Q: How does a small helical binder hold on to a surface made largely of polar strands and glycine-rich loops, with hydrophobic side chains scattered among them?

A: It has to cover the nonpolar patches while repaying the polar groups for the water they lose. The target here is the small ribosomal subunit protein eS6 from an unclassified Halobacteriales archaeon, and the binder has three helices. Every structure, and every verdict on whether binding rises, falls or holds, is computed rather than measured.

Q: The target sequence is: MAEFTVAVSDPEDGTTYQVDVSDQDANRFIGREIGEEVDGNAVGLEGYTLEITGGSDDAGRPMREDVRGADLQSVLLEGGTGFNPNRDGEGKRVTVRGREVGDATRQINAVVADRGDTPVADLLGDEA

The starting binder, our first working design, is: DLYEELIRLAEELKESTSSKAYKAEVQQLIYQTQFAYEEANNPEALIYYFYEFERLRREIEASQ

The predicted pose of the binder on its target:
């Protein structure tokens, strides 16, 4: 039984909507990877197509497109300046999740790929 | 603390750009960061989200 939140980015509206999905709707994402499309019906966006752009596992570890499968991997991030002034001359190693949506997934990032006829705000916004 | 400052800087970045696509992308990053810290209790993941914020900020500034 799969259950997670899909963060749907609408680049025309400039906002992101969080939609909880479970059971049949969540199953439409299982086994798909970052870069693949999913029918928008899974999040209540009839007529839309969404592209998976990322996500997080149940421990908050990010999914990475360049990591195959659904397993954990340690990756090296390049060192930066500004907000994080790490000056060791080395990156930081962090644990990430592979690009495939699986049992450990808890958040999915998606973006509108093909638009339907009804605006996203009308389908996902609160209507009184 | 790093979490609170990162969220504050991300909110400022979202407001500073006129690009709706970037606003939506920054909002996604904010949600992802909040989950990792507040619900998953994984402060180590903040390092990743900080690097993602820095990349996104530089991309937005370059797109000027």
């Amino acid at each position: 039984m799969a259950e997670f939140t899909v963060a749907v980015s609408d680049p025309e509206d400039g906002t992101t909507y969080q939609v909880d999905v479970s059971d049949q709707d969540a199953n439409r994402f299982i086994g798909r990877e970052i870069g693949e499309e999913v029918d928008g019906n899974a999040v209540g966006l009839e007529g839309y197509t969404l592209e998976i752009t990322g996500g997080s596992d149940d421990a908050g570890r990010p999914m990475r497109e360049d990591v195959r499968g659904a397993d954990l991997q340690s990756v090296l991030l390049e060192g930066g300046t500004g907000f994080n002034p790490n000056r060791d001359g080395e990156g930081k190693r962090v644990t990430v999740r592979g690009r495939e949506v699986g049992d450990a997934t808890r958040q999915i990032n998606a973006v509108v790929a093909d638009r339907g006829d009804t605006p996203v705000a009308d389908l996902l916004g609160d209507e009184a | 603390d790093l979490y609170e400052e990162l969220i504050r800087l991300a909110e400022e970045l979202k407001e500073s750009t006129s690009s709706k696509a970037y606003k939506a992308e920054v909002q996604q990053l904010i949600y992802q960061t909040q989950f990792a810290y507040e619900e998953a209790n994984n402060p180590e993941a903040l390092i990743y989200y900080f690097y993602e914020f820095e990349r996104l900020r530089r991309e937005i500034e370059a797109s000027q």

In helix 2, binder Gln28 hydrogen-bonds to the backbone of target Ala7 and Ala110, while binder Tyr31 lies against target Thr16 and Gln18. What is the predicted outcome of Gln28Leu + Tyr31Phe?

A: No meaningful shift, so the starting design stays. Phe31 keeps the tyrosine's contacts. Leu28 touches target Thr16 and Asn109 but cannot make the hydrogen bonds, and binder Gln32 loses its bonds to target Gly55 and Ser56.

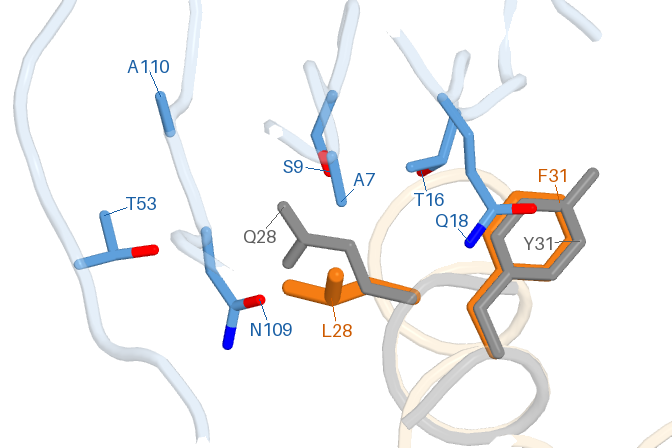
Gln28Leu + Tyr31Phe near target Ala7, Thr16, Gln18 and Ala110, with old side chains gray, new ones orange and target residues blue. Here and below, any dashes link polar atoms that lie close in one sampled model; the description keeps to bonds found in a majority of the models.

Q: Binder Ala24, in helix 2, touches target Gly14 and Thr15, and its backbone hydrogen-bonds to target Thr16. Ala24Thr and the working design are predicted to bind about equally. True or false?

A: True. The threonine reaches target Ser9 but loses the backbone bond, plausibly an even trade. It is not kept.

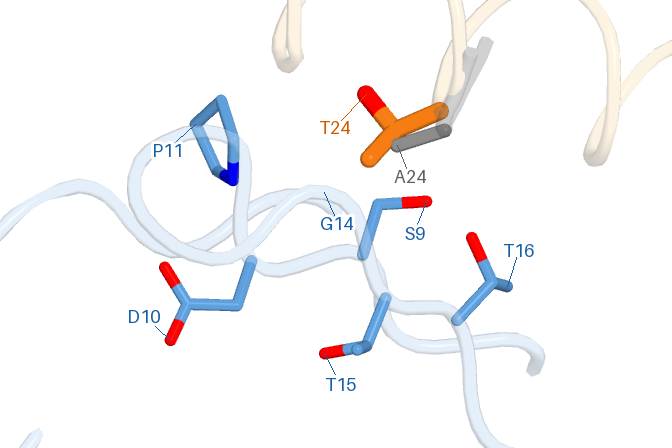
Ala24Thr beside target Ser9, Gly14, Thr15 and Thr16.

Q: Early in helix 2, binder Ala21 meets target Pro11, and binder Lys23 meets target Gly14. True or false: Ala21Tyr + Lys23Ala would boost predicted affinity.

A: False; it stays level, and neither is kept. The tyrosine finds no partner beyond the proline, and the alanine only grazes the glycine.

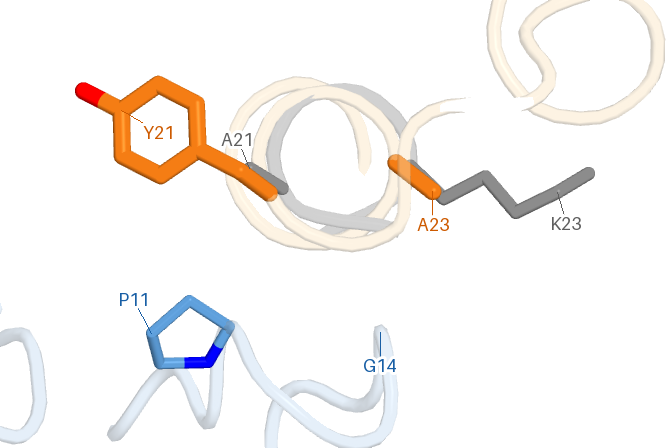
Ala21Tyr + Lys23Ala with target Pro11 and Gly14.

Q: Binder Lys20, at the start of helix 2, lies along the target's loop at Glu12, Asp13 and Gly14. Lys20Asn makes a better predicted binder. Agree or disagree?

A: Disagree; it is about equal and is set aside. Asparagine keeps those contacts and hydrogen-bonds to the backbone of target Glu12, while bonds to target Ser56 disappear elsewhere. A positive charge seems dispensable here, despite the acidic neighbours.

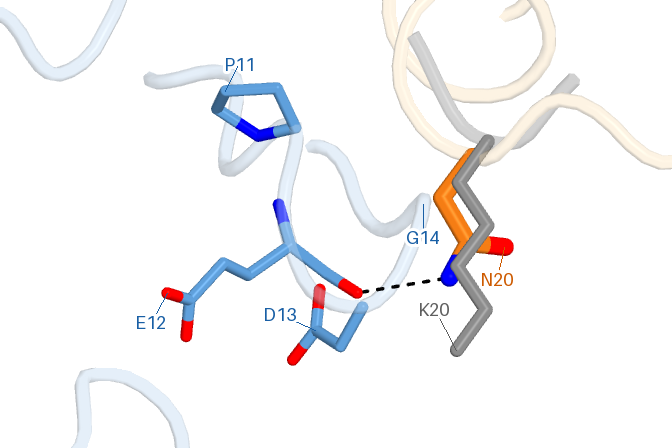
Lys20Asn against target Glu12, Asp13 and Gly14.

Q: Binder Arg58, in helix 3, has no lasting contact with the target. True or false: Arg58Asn would cost some predicted binding.

A: False; binding is retained. Asparagine makes no lasting contact either, which probably explains it. The working design is unchanged.

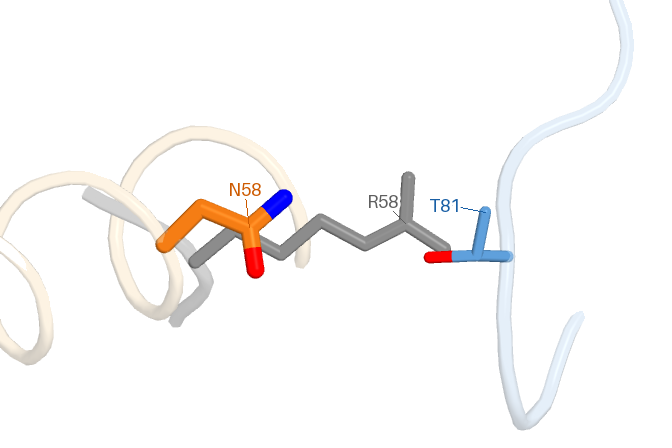
Arg58Asn, with target Thr81.

Q: Back to binder Tyr31, against target Thr16 and Gln18. What is the predicted outcome of Tyr31Phe alone?

A: An improvement, and it enters the working design. The ring touches the same residues, so the contacts do not explain the gain; perhaps it helps to shed a hydroxyl that had no bonding partner on the target. The comparison also suggests that Gln28Leu cancelled this benefit in the first mutant.

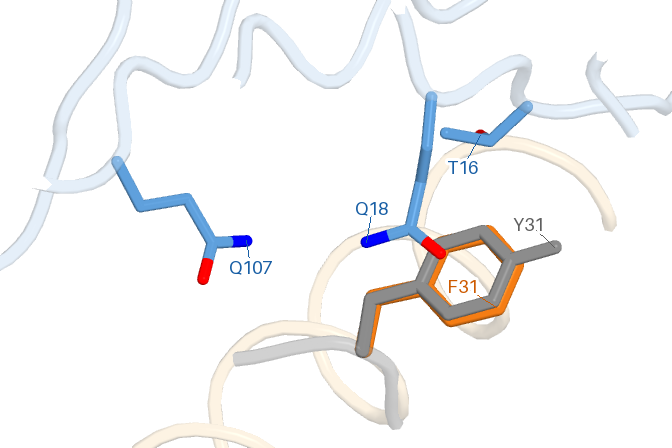
Tyr31Phe near target Thr16, Gln18 and Gln107.

Q: Binder Glu5, in helix 1, makes no consistent target contact in this working design. Glu5Arg is predicted to bind about equally. True or false?

A: True. Arginine just brushes target Gly82 and Phe83, apparently too lightly to matter, and is not adopted.

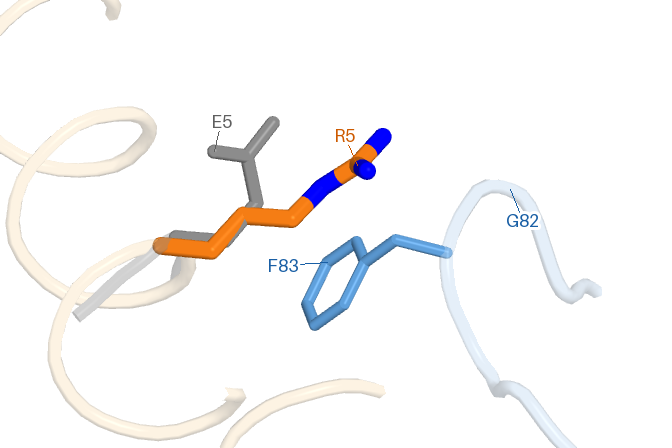
Glu5Arg near target Gly82 and Phe83.

Q: Binder Leu2, in helix 1, currently has no stable contact, and binder Lys20 still lies along target Glu12 to Gly14. True or false: Leu2Met + Lys20Asn would raise predicted affinity.

A: False; it stays level, and both are dropped. Methionine finds no firm partner, and asparagine again bonds to the backbone of target Glu12 without evident benefit.

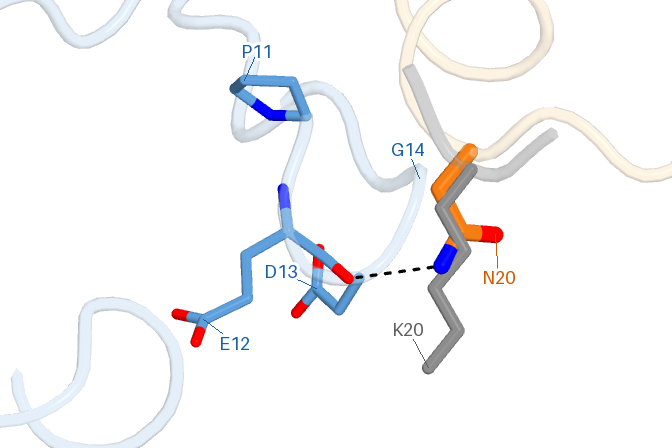
The Lys20Asn substitution of this mutant, with target Glu12, Asp13 and Gly14.

Q: In helix 2, binder Gln27 rests against target Thr16, and binder Ala40 against target Ala59. Gln27Thr + Ala40Leu gives a better predicted binder. Agree or disagree?

A: Disagree; it is predicted to bind worse and is discarded. Threonine keeps the contact, and leucine spreads over target Asp58, Ala59 and Gly60, but binder Phe35 loses target Ser56 and Gly60. The leucine may crowd that loop, or the β-branched threonine may strain the helix; the pair cannot tell us which.

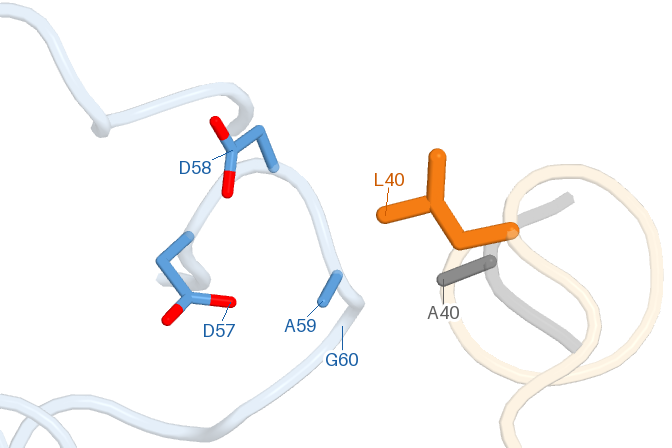
Ala40Leu against target Asp58, Ala59 and Gly60.

Q: Binder Gln27 still touches target Thr16, and binder Glu54, in helix 3, grazes target Thr81 and Phe83. True or false: Gln27His + Glu54Phe would cost some predicted binding.

A: False; it gains, and both join the working design. His27 adds a hydrogen bond to the backbone of target Thr16, and Phe54 settles against target Gly82 and Phe83. An aromatic ring plausibly suits that nonpolar spot better than a carboxylate, though either substitution could be responsible.

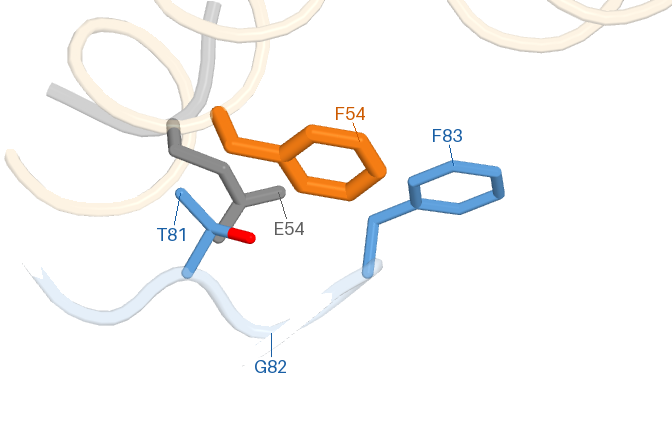
The Glu54Phe substitution of this mutant, with target Thr81, Gly82 and Phe83.

Q: Binder Lys20 follows target Glu12 to Gly14, and binder Phe54 now covers target Gly82 and Phe83. What is the predicted outcome of Lys20Gly + Phe54Ile?

A: A reduction, so neither is kept. Glycine hardly reaches its loop, isoleucine has no sustained target contact, and binder His27 loses its backbone hydrogen bond. Shrinking these side chains probably loosens both regions.

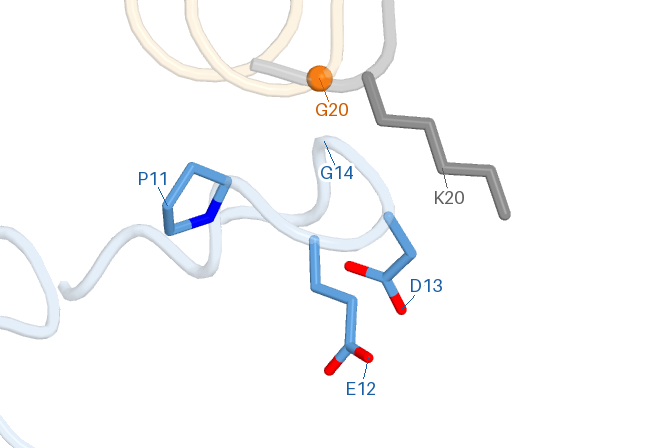
Lys20Gly beside target Pro11, Glu12, Asp13 and Gly14.

Q: Binder His27 bonds to the backbone of target Thr16, and binder Phe54 lies against target Gly82 and Phe83. His27Tyr + Phe54Tyr is predicted to bind about as well as the working design. True or false?

A: False; predicted binding is far worse, and the mutant is dropped. Tyr27 shifts to target Thr15 and forfeits the bond. Tyr54 keeps target Phe83 and bonds to the backbone of target Thr81, but leaves Gly82. Both larger side chains may fit poorly, and their effects cannot be separated.

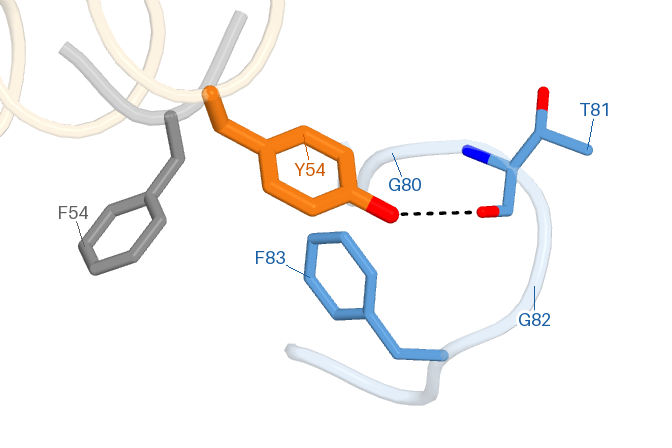
Phe54Tyr near target Thr81, Gly82 and Phe83.

Q: Take binder Lys20 again, along target Glu12, Asp13 and Gly14. True or false: Lys20Tyr would boost predicted affinity.

A: False; it stays level, so lysine remains. Tyrosine touches the same residues, suggesting that this loop accepts quite different side chains that can lie along it.

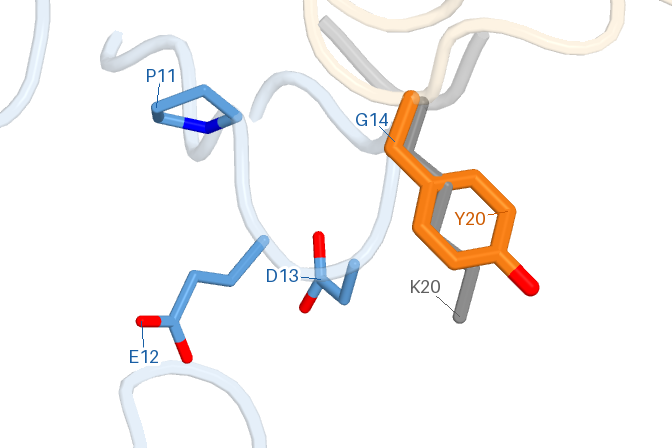
Lys20Tyr against target Glu12, Asp13 and Gly14.

Q: Binder Phe31 sits against target Thr16 and Gln18, while binder Ala45, in helix 3, skims target Gly60. Phe31Asp + Ala45Tyr makes a better predicted binder. Agree or disagree?

A: Disagree; it is predicted to bind far worse and is not kept. Aspartate makes only glancing contacts. Tyr45 reaches target Arg61, Pro62, Val94 and Thr95, bonding to the backbone of the last, but the whole binder shifts, and its residues 20 and 21 lose contacts with the target's Pro11 to Gly14 loop. Replacing a ring with a small charge is probably costly, and the tyrosine may also act as a wedge.

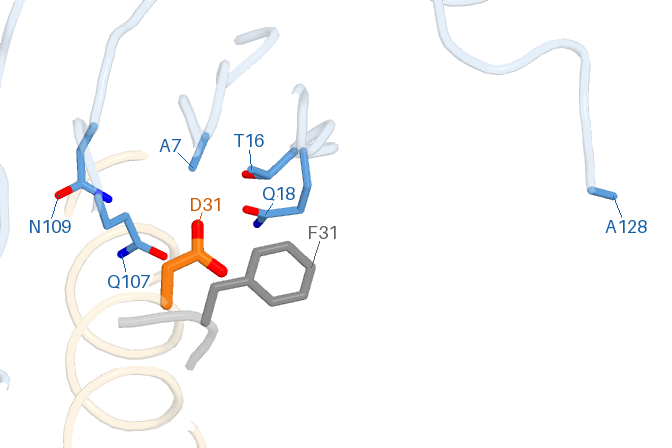
Phe31Asp near target Thr16, Gln18, Gln107 and Asn109.

Q: Binder Lys20 spans target Glu12 to Gly14. In helix 3, binder Tyr49 touches target Pro62 and hydrogen-bonds to target Ser56 and the Gly60 backbone. True or false: Lys20Ile + Tyr49Phe would cost some predicted binding.

A: True, and the predicted loss is large, so the working design stands. Isoleucine loses target Gly14, and phenylalanine keeps only the proline. A bulky ring left beside polar groups it cannot bond to may be the trouble, but isoleucine at the acidic loop could also contribute.

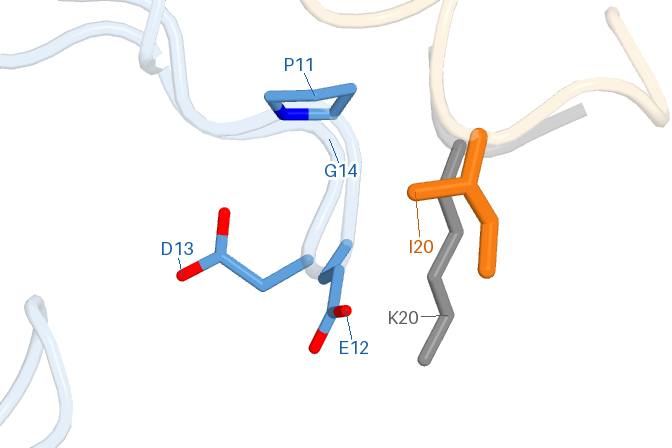
Lys20Ile beside target Glu12, Asp13 and Gly14.

Q: Binder Arg57, in helix 3, lightly brushes target Phe83. What is the predicted outcome of Arg57Lys?

A: No meaningful shift, and arginine stays. Lysine makes no regular contact, but there was probably little to lose.

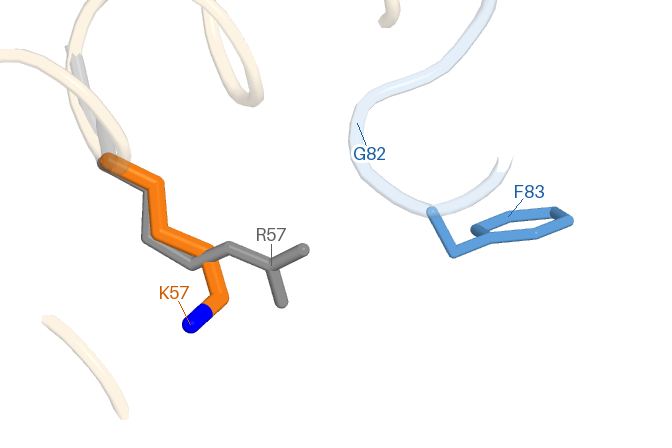
Arg57Lys near target Gly82 and Phe83.

Q: Binder Tyr49 still bonds to target Ser56 and Gly60 and touches Pro62, while its neighbour Phe50 meets target Phe83. Tyr49Glu + Phe50Ile is predicted to bind about as well as the working design. True or false?

A: False; it is predicted to bind better, and both are carried forward. Ile50 contacts target Thr81 as well as Phe83, and binder Glu5 and Leu9 come back against that ring, so the smaller residue may let helix 1 close in. Glu49 only grazes target Pro62. Tyr49's hydrogen bonds are therefore dispensable in this setting, and their loss alone is unlikely to explain the Lys20Ile + Tyr49Phe result. Neither new residue can be credited separately.

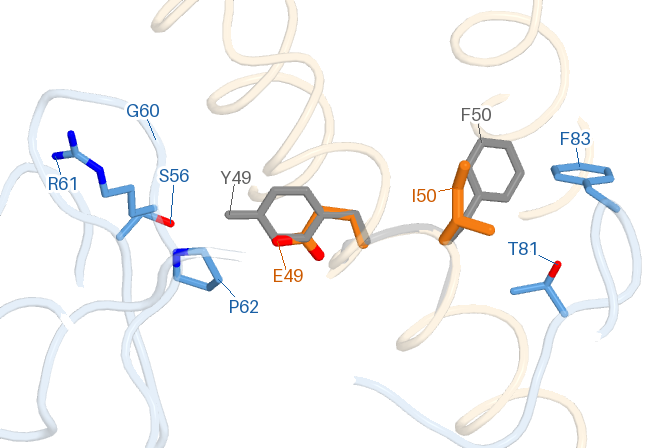
Tyr49Glu + Phe50Ile with target Ser56, Gly60, Pro62, Thr81 and Phe83.

Q: In helix 2, binder Ala24 nestles against target Ser9, Gly14 and Thr15, with its backbone bond to Thr16, and binder Ala36 just reaches target Gly60. True or false: Ala24Phe + Ala36His would boost predicted affinity.

A: False; predicted affinity falls sharply, and neither is kept. His36 bonds to target Ser56. Phe24 contacts target Ser9, Pro11 and Val111 but loses the backbone bond, and binder Lys20 leaves its loop entirely. The ring probably props the helix away from the target, although the histidine may share the blame.

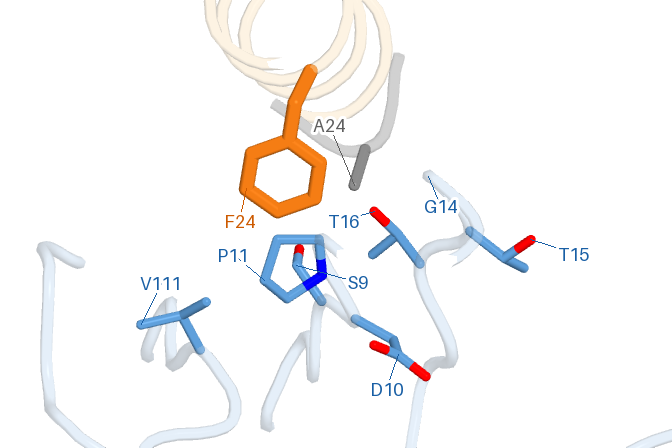
Ala24Phe among target Ser9, Pro11, Gly14, Thr16 and Val111.

Q: Which design comes out best overall?

A: The one carrying Gln27His + Tyr31Phe + Tyr49Glu + Phe50Ile + Glu54Phe. It is predicted to bind far better than the start, with a confidently modelled interface.

Its sequence is: DLYEELIRLAEELKESTSSKAYKAEVHQLIFQTQFAYEEANNPEALIYEIYEFFRLRREIEASQ

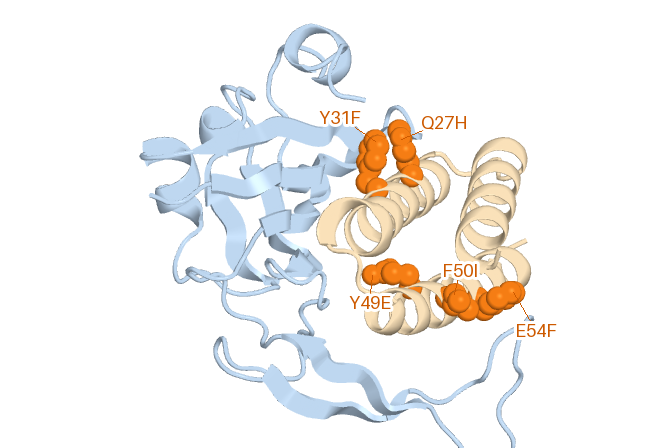
The final complex, with the target pale blue, the binder pale orange and the side chains that differ from the start as orange spheres.

Q: What does this target want from a binder?

A: Along helix 2, the predictions favor a close fit to the target's strands: a small residue at binder position 24, a hydrogen-bonding glutamine at 28, and phenylalanine rather than tyrosine at 31. Histidine at 27, bonded to the backbone of target Thr16, belongs to an improved pair. Binder Gln32 and Phe35 hold the region around target Ser56, while Ile47, Tyr48 and Tyr51 cover the patch around target Leu77, Lys92 and Val94, though none of these is tested by substitution.

Around target Phe83, the predictions favor nonpolar cover from Phe54 and Ile50, the latter paired with Glu49 and backed by helix 1. Binder position 20 accepts lysine, asparagine or tyrosine, and the swaps at 5, 57 and 58 change little.

Judging from paired substitutions, the things to avoid are added bulk where the binder has alanine at 24, 36, 40 or 45, aspartate at 31, tyrosines at 27 and 54, threonine at 27, isoleucine at 54, phenylalanine at 49, and glycine or isoleucine at 20. In these models, a new contact often fails to pay when it pulls existing ones apart.